Stepwise changes to a minibinder against HicA

The target was the bacterial toxin HicA.

Target sequence: MQYQYCMGKRDKLLAQMRTAPQNVTYDELFALCIDVFGQARQNAGSHAKFQTPWPGPRINIQKGSGGKAKQYQVGQVLAAIERMEGESP

Starting binder sequence: SKGLSLKEKKKLMKKRFMKKMKKLAKKNGLELSEKDIERFFYEQMGEGEGEEPMDEEQVEDVLYLLKSKPFEKVMLRPLKMFAEKVKKEQ

Predicted structure:
Amino acid sequence: MQYQYCMGKRDKLLAQMRTAPQNVTYDELFALCIDVFGQARQNAGSHAKFQTPWPGPRINIQKGSGGKAKQYQVGQVLAAIERMEGESP
Amino acid sequence: SKGLSLKEKKKLMKKRFMKKMKKLAKKNGLELSEKDIERFFYEQMGEGEGEEPMDEEQVEDVLYLLKSKPFEKVMLRPLKMFAEKVKKEQ
């Protein structure tokens, strides 16, 4: 599968998630989660749940103050993406 | 989870979160009072002012995460940034 058209934008967001997670918006994180995990299992416009490819707790994200994502949820998403990349052949 | 109300689970989540953050702060040389760590909890978990309450599934997922070693890695940078903010307020 080719993500050539999204690579620069995704890489910038991932870098922001590593260095300045407090600046990540919910909308940015939601779009990333759709791209990475697929359709939300639950979506209420201000919070969503996603299934990971492994057993365990789902990814929960929610809109916080000022439309920002919660920092721990940003970190959780980042960790999940890094796990998926580390497990790729 | 079993036998605990949502309110009781939230209290357990807060207790465990604060305990883990106190240990993480000490390990990294961060000077944060009990009140500072409690403030950090409310900022991170969204149960404070003007934010949507966590549902039971979210609380259970957080309780699971709080048992895990990767959660400390996720929280270290936010905790350090919070400690810098507290220092500036003094």

All structures and binding effects described here were computed, not measured.

Step 1 was Q58D, in binder helix 3, where the glutamine lay against target N60 and hydrogen-bonded to Q62. The model said the swap strengthened the interface, and it entered the working design. The aspartate hydrogen-bonded to target H47 and formed a salt bridge with K49, which also traded binder D55 and E57 for D61. A short acid probably suited this basic patch.

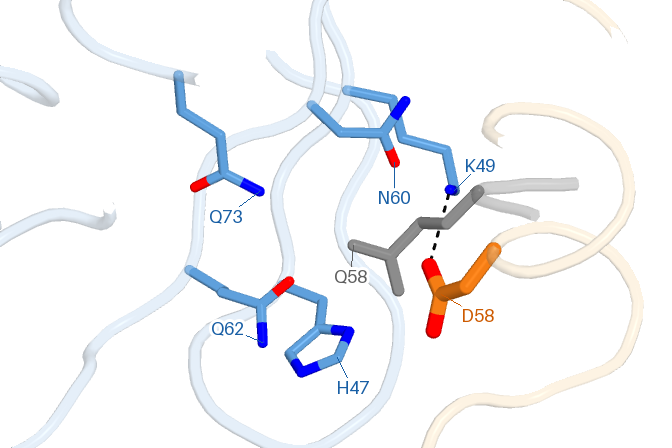
Q58D beside target H47, K49, N60 and Q62, with the old side chain gray, the new one orange and target residues blue. These views use one predicted model apiece and draw its polar contacts as dashes; the description keeps to bonds found in a majority of the models.

Step 2, D55E, lengthened a binder loop residue that grazed target N43. Following the swap, the complex was predicted to be far less stable. The glutamate only brushed target H47, and binder E52 lost its hold on target G45 and S46. With charge unchanged, the extra length may have disturbed the loop.

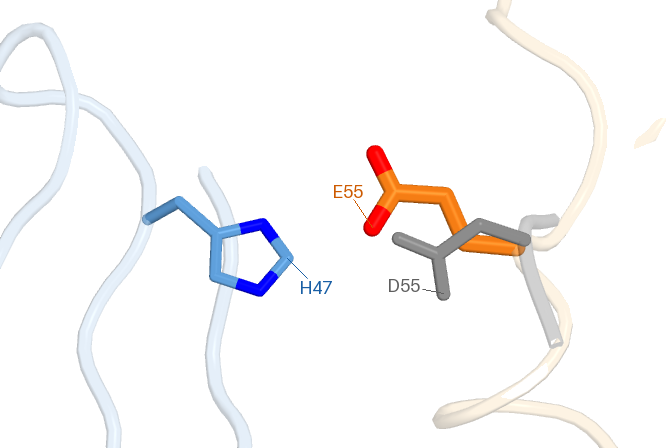
D55E near target H47, with the old binder laid onto the new pose.

Step 3 was D61E in helix 3, where the aspartate formed salt bridges with target K49 and R58 and hydrogen-bonded to N60. Against the working design, this was predicted to give a poorer binder. The glutamate reached target P57, Q76 and the N60 backbone but made neither salt bridge, suggesting that its charge was misplaced.

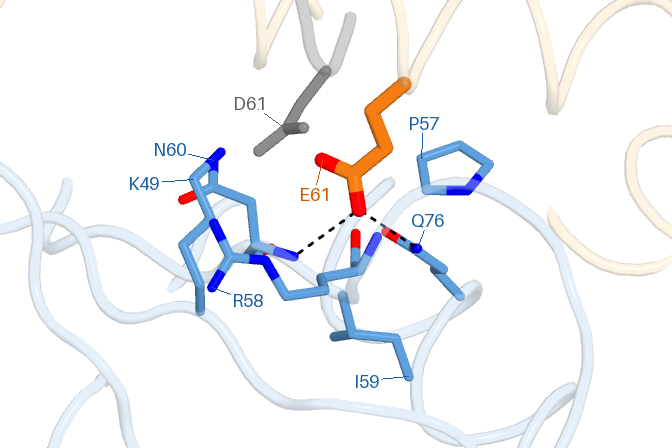
D61E among target K49, P57, R58, N60 and Q76.

Step 4, Y64F, removed the hydroxyl from a helix 3 tyrosine resting on target G56 and P57. The variant was expected to bind about equally and was not kept. Phenylalanine met the same residues, so the ring apparently supplied the contact.

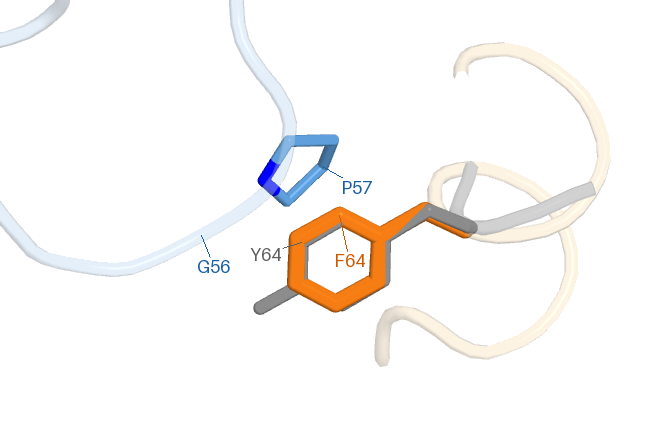
Y64F against target G56 and P57.

Step 5, P53Q, replaced a loop proline in faint contact with target H47. The swap made predicted binding much weaker. Glutamine found no lasting partner, and binder E52 lost contact with target G45 and the S46 backbone. Proline's rigidity may have held its neighbor in position.

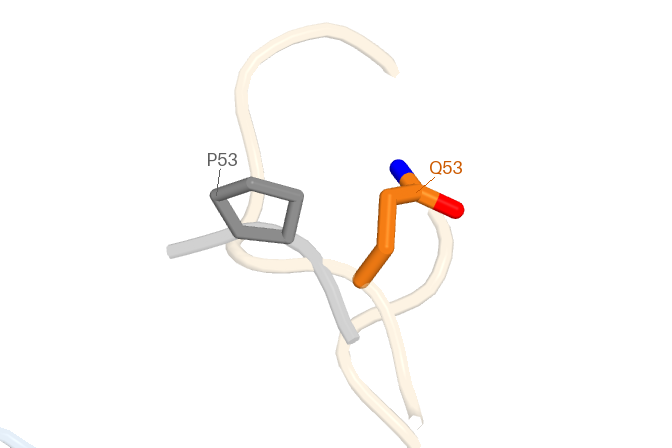
P53Q, with no target residue close enough to be drawn.

Step 6 was R77L in helix 4, where the arginine touched target R18 and P21 and hydrogen-bonded to the R18 backbone. The modelled interface was plausibly more stable afterward, and the swap was carried forward. Leucine kept only the contact with target P21. A nonpolar side chain may have suited that proline better, while also removing a positive charge near target R18.

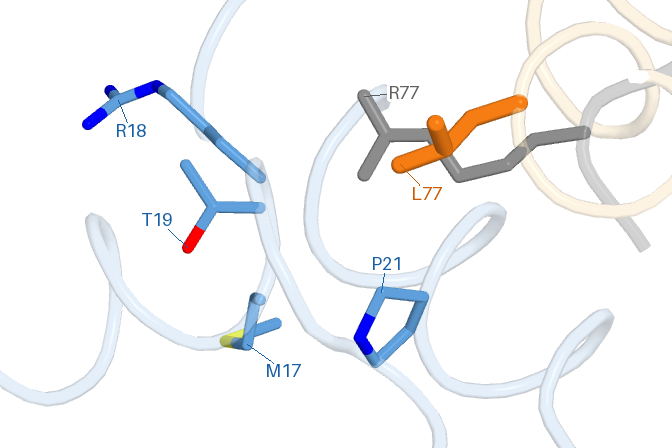
R77L beside target M17, R18, T19 and P21.

Step 7, D58S, replaced the aspartate that engaged target H47 and K49. The model said this greatly weakened the interface. Serine hydrogen-bonded to target N60, while binder D55 and E57 paired with target K49, apparently without compensating. Both neutral residues seen here, glutamine and serine, trailed aspartate, which pointed to the value of its charge.

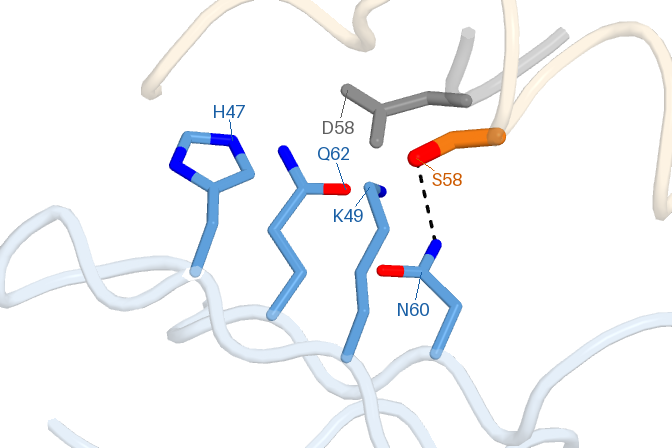
D58S among target H47, K49, N60 and Q62.

Step 8 was Q44Y in helix 2, where the glutamine hydrogen-bonded to the backbone of target Y72. Following the swap, the computed complex was much less stable. Tyrosine lay against target Q71 and Y72, with a backbone hydrogen bond to the latter, but the pose shifted. Binder E51 lost its salt bridge to target K70, and binder E52 lost contacts with target G45 and S46. Fitting the ring probably cost more than it gained.

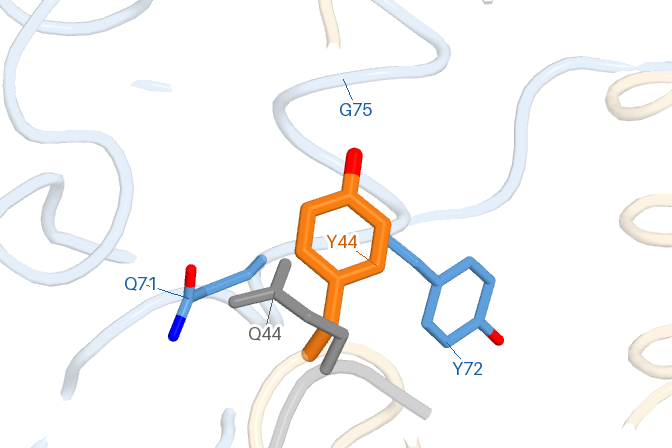
Q44Y near target Q71, Y72 and G75, with the old binder laid onto the new pose.

Step 9, K73R, changed a helix 4 lysine that had no persistent contact with the target. Compared with the working design, binding was predicted to be essentially unchanged, and lysine stayed. Arginine only skimmed target A79, as might be expected at the edge of an interface.

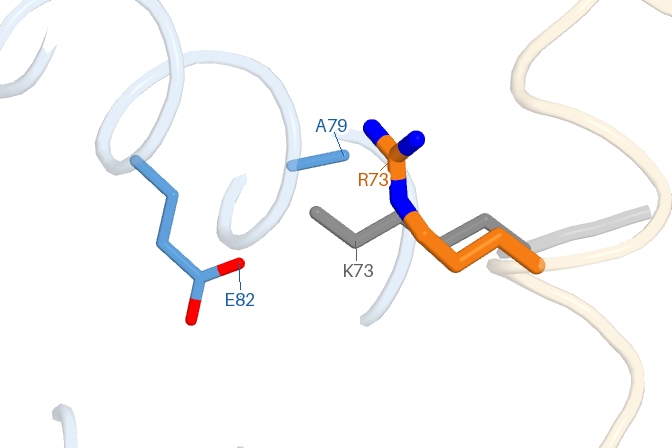
K73R near target A79 and E82.

Step 10 tried Y64F again, now with L77 present and the tyrosine still lying over target G56 and P57. By prediction, the variant probably bound about equally, and it was set aside. Both contacts survived, again suggesting that the hydroxyl added little.

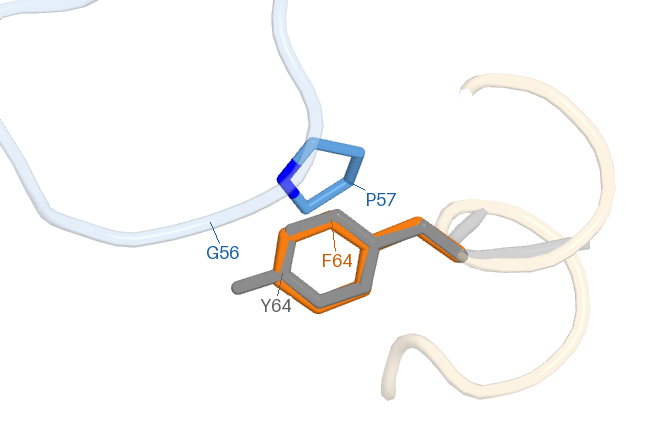
Y64F beside target G56 and P57.

Step 11, P53N, returned to the loop proline that brushed target H47. The swap made computed binding far weaker. Asparagine kept that light touch, but binder G46 and E51 lost their bonds to target K70. As with glutamine, the losses appeared at other residues, consistent with proline shaping the loop.

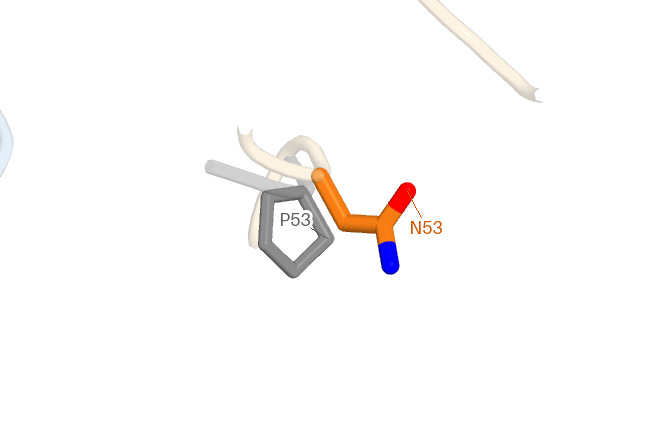
P53N, with no target residue near enough to be shown.

Step 12 repeated D55E on the current working design, where the aspartate still grazed target N43. The modelled interface was plausibly far less stable afterward. Glutamate held no regular contact, binder E52 again lost contacts with target G45 and S46, and binder E57 lost its salt bridge to target R41. The aspartate's contribution seemed to be indirect.

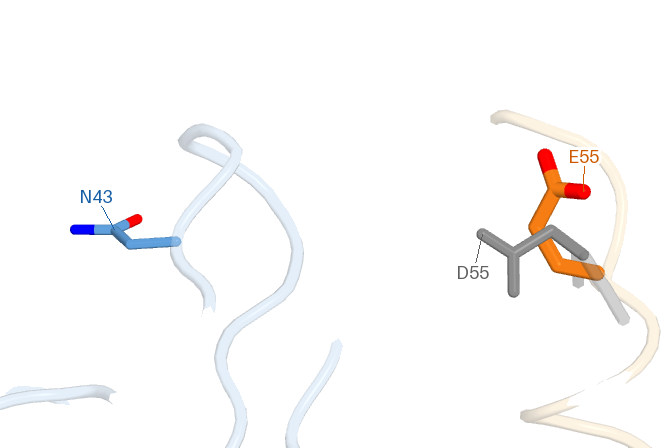
D55E near target N43.

Step 13 was E51I, at a loop glutamate that touched target G64, hydrogen-bonded to S65 and formed a salt bridge with K70. The model said the swap weakened the interface. Isoleucine made only glancing contact with target K63 and S65. The likely reason was that a hydrocarbon side chain could replace neither the charge nor the hydrogen bonds.

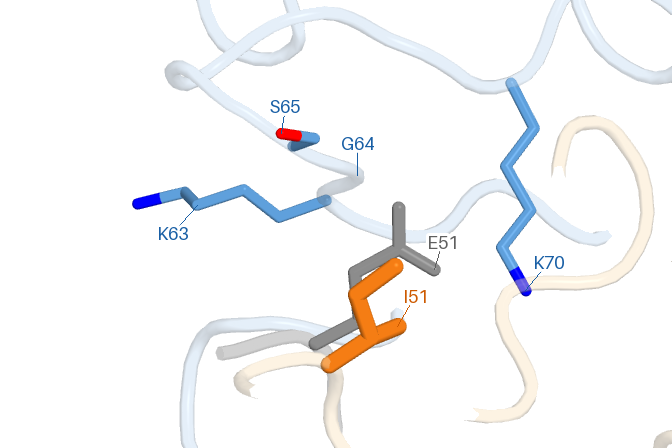
E51I beside target K63, G64, S65 and K70.

Step 14, E57N, replaced a helix 3 glutamate paired with target R41 and R58. Following the swap, the complex was predicted to be far less stable. The shorter, neutral asparagine lost both salt bridges and scarcely reached target K49. This position seemed to need charge, reach or both.

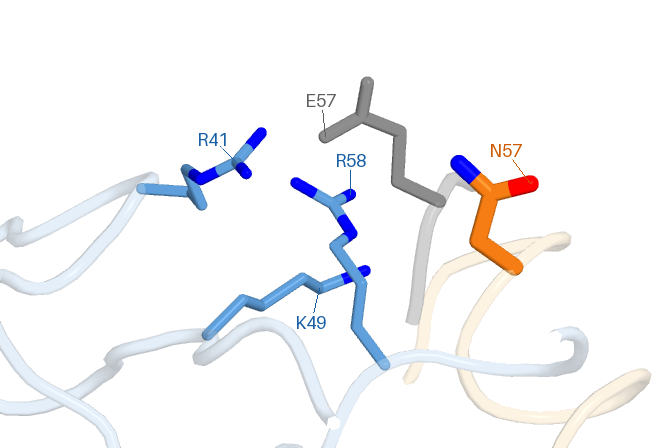
E57N among target R41, K49 and R58.

Step 15, D61H, revisited the aspartate bonded to target K49, R58 and N60. Against the working design, the result was predicted to be a poorer binder. Histidine gave up those bonds and simply leaned on target P57. Together with D61E, this suggested that the site preferred a side chain both short and acidic.

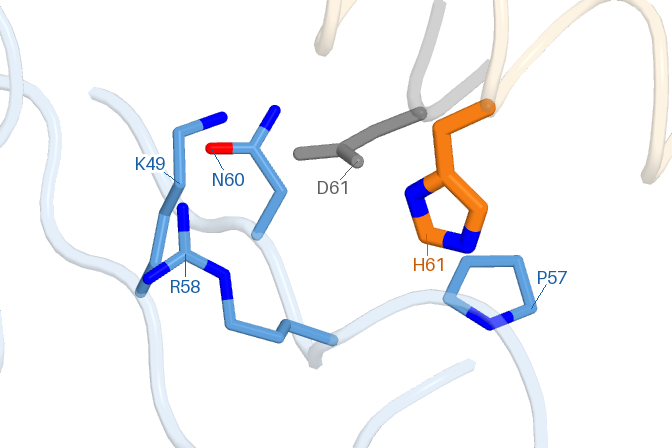
D61H among target K49, P57, R58 and N60.

Step 16, E51H, again changed the glutamate that met target G64, S65 and K70. The variant was expected to bind much worse. Histidine stayed against target G64 and S65 but made no hydrogen bond or salt bridge. Losing the carboxylate probably hurt both replacements here, though the contacts did not clearly explain why histidine cost more than isoleucine.

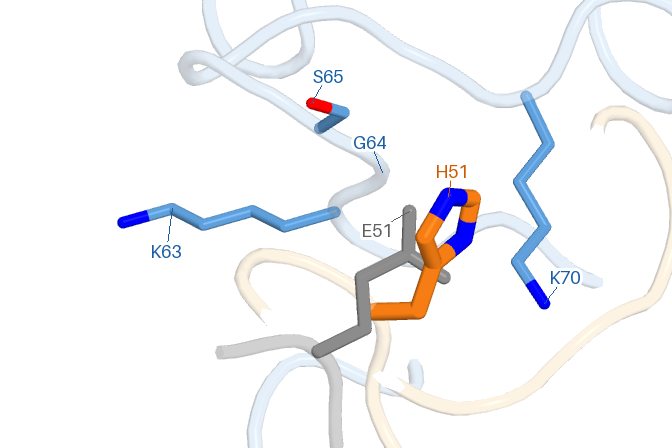
E51H beside target K63, G64, S65 and K70.

Step 17 was P78Y in helix 4, where the proline only just reached target Q71. The swap made predicted binding stronger and joined the working design. Tyrosine hydrogen-bonded to the backbone of target M17 and settled against P21 and G75. The pose shifted, giving binder Q44 new hydrogen bonds to target Q71 and Y72. Target K70 gained a bond to the binder M45 backbone and lost those to binder G46 and E51. The ring probably filled space that proline had left open, with the gains outweighing the lost bonds.

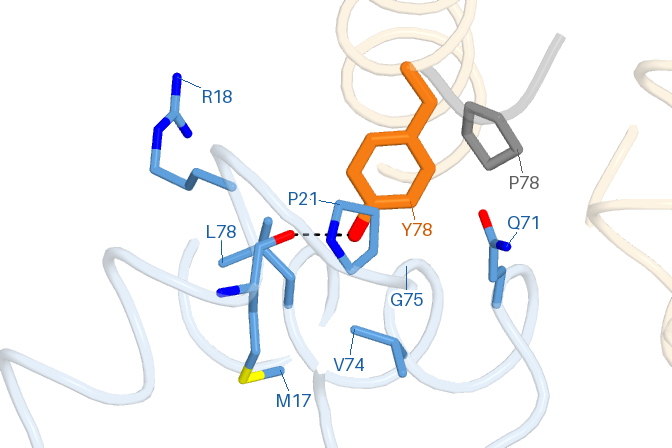
P78Y among target M17, P21, Q71 and G75.

Step 18, Y78R, replaced that tyrosine where it met target M17, P21 and G75. The computed interface was plausibly less stable afterward, so tyrosine stayed. Arginine hydrogen-bonded to the backbones of target M17 and Q71 and still touched P21, but both it and binder V74 lacked the contact with target G75. The fit of the ring seemed to matter more than added hydrogen bonding.

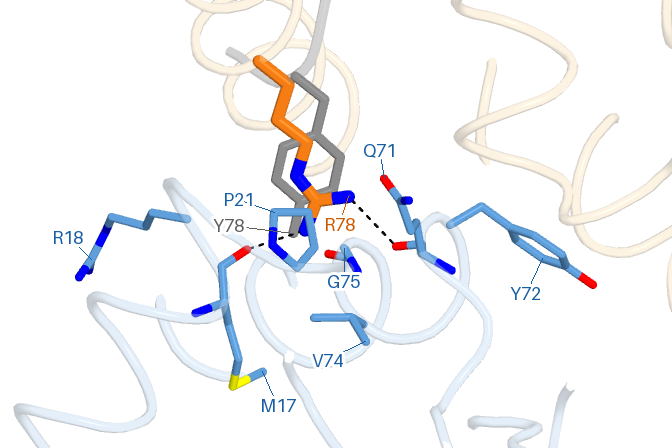
Y78R among target M17, P21, Q71 and G75.

Step 19, P70E, changed a helix 4 proline lying against target A79 and R83. The model said the swap left the interface about as strong as before, and it was not adopted. Glutamate touched the same residues without forming a salt bridge to target R83, so its charge apparently added little.

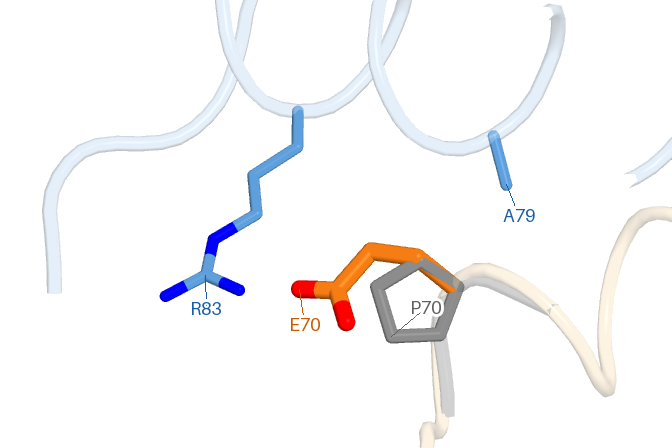
P70E beside target A79 and R83.

The best design carried Q58D, R77L and P78Y. It was predicted to bind far better than the start, and its interface was modelled with confidence.

Final binder sequence: SKGLSLKEKKKLMKKRFMKKMKKLAKKNGLELSEKDIERFFYEQMGEGEGEEPMDEEDVEDVLYLLKSKPFEKVMLLYLKMFAEKVKKEQ

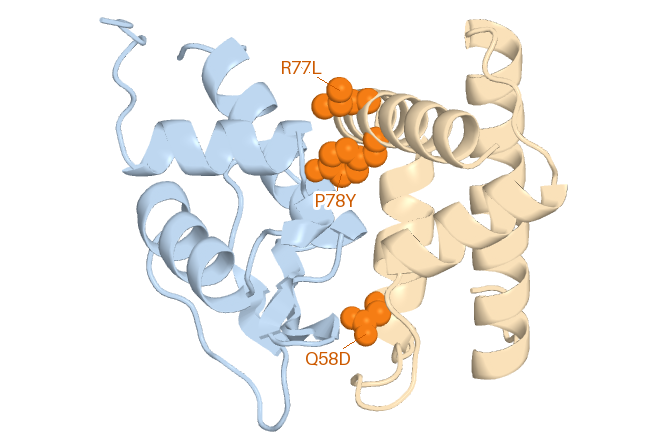
The whole final complex, with the target pale blue, the binder pale orange and the side chains that differ from the start as orange spheres.

Overall, the predictions favored acids on binder helix 3, facing the basic and polar patch around target H47, K49, R58 and N60: glutamate at 57 and the shorter aspartate at 58 and 61. On helix 4 they favored nonpolar leucine at 77 and aromatic tyrosine at 78, covering target R18, P21 and G75, with the tyrosine also bonding to the target M17 backbone. In the final model, binder M45, M54, V62 and L65 gathered around target Y72, while binder F71 and V74 lay along the same target helix, although none of these was varied.

The predictions also favored keeping binder Q44 and the loop residues E51, P53 and D55, even though the last two hardly touched the target. They argued against neutralizing the interface acids, lengthening D55 or D61, replacing the loop proline, and placing tyrosine at 44 or arginine at 78. The swaps tried at binder positions 64, 70 and 73 were tolerated but brought no predicted gain.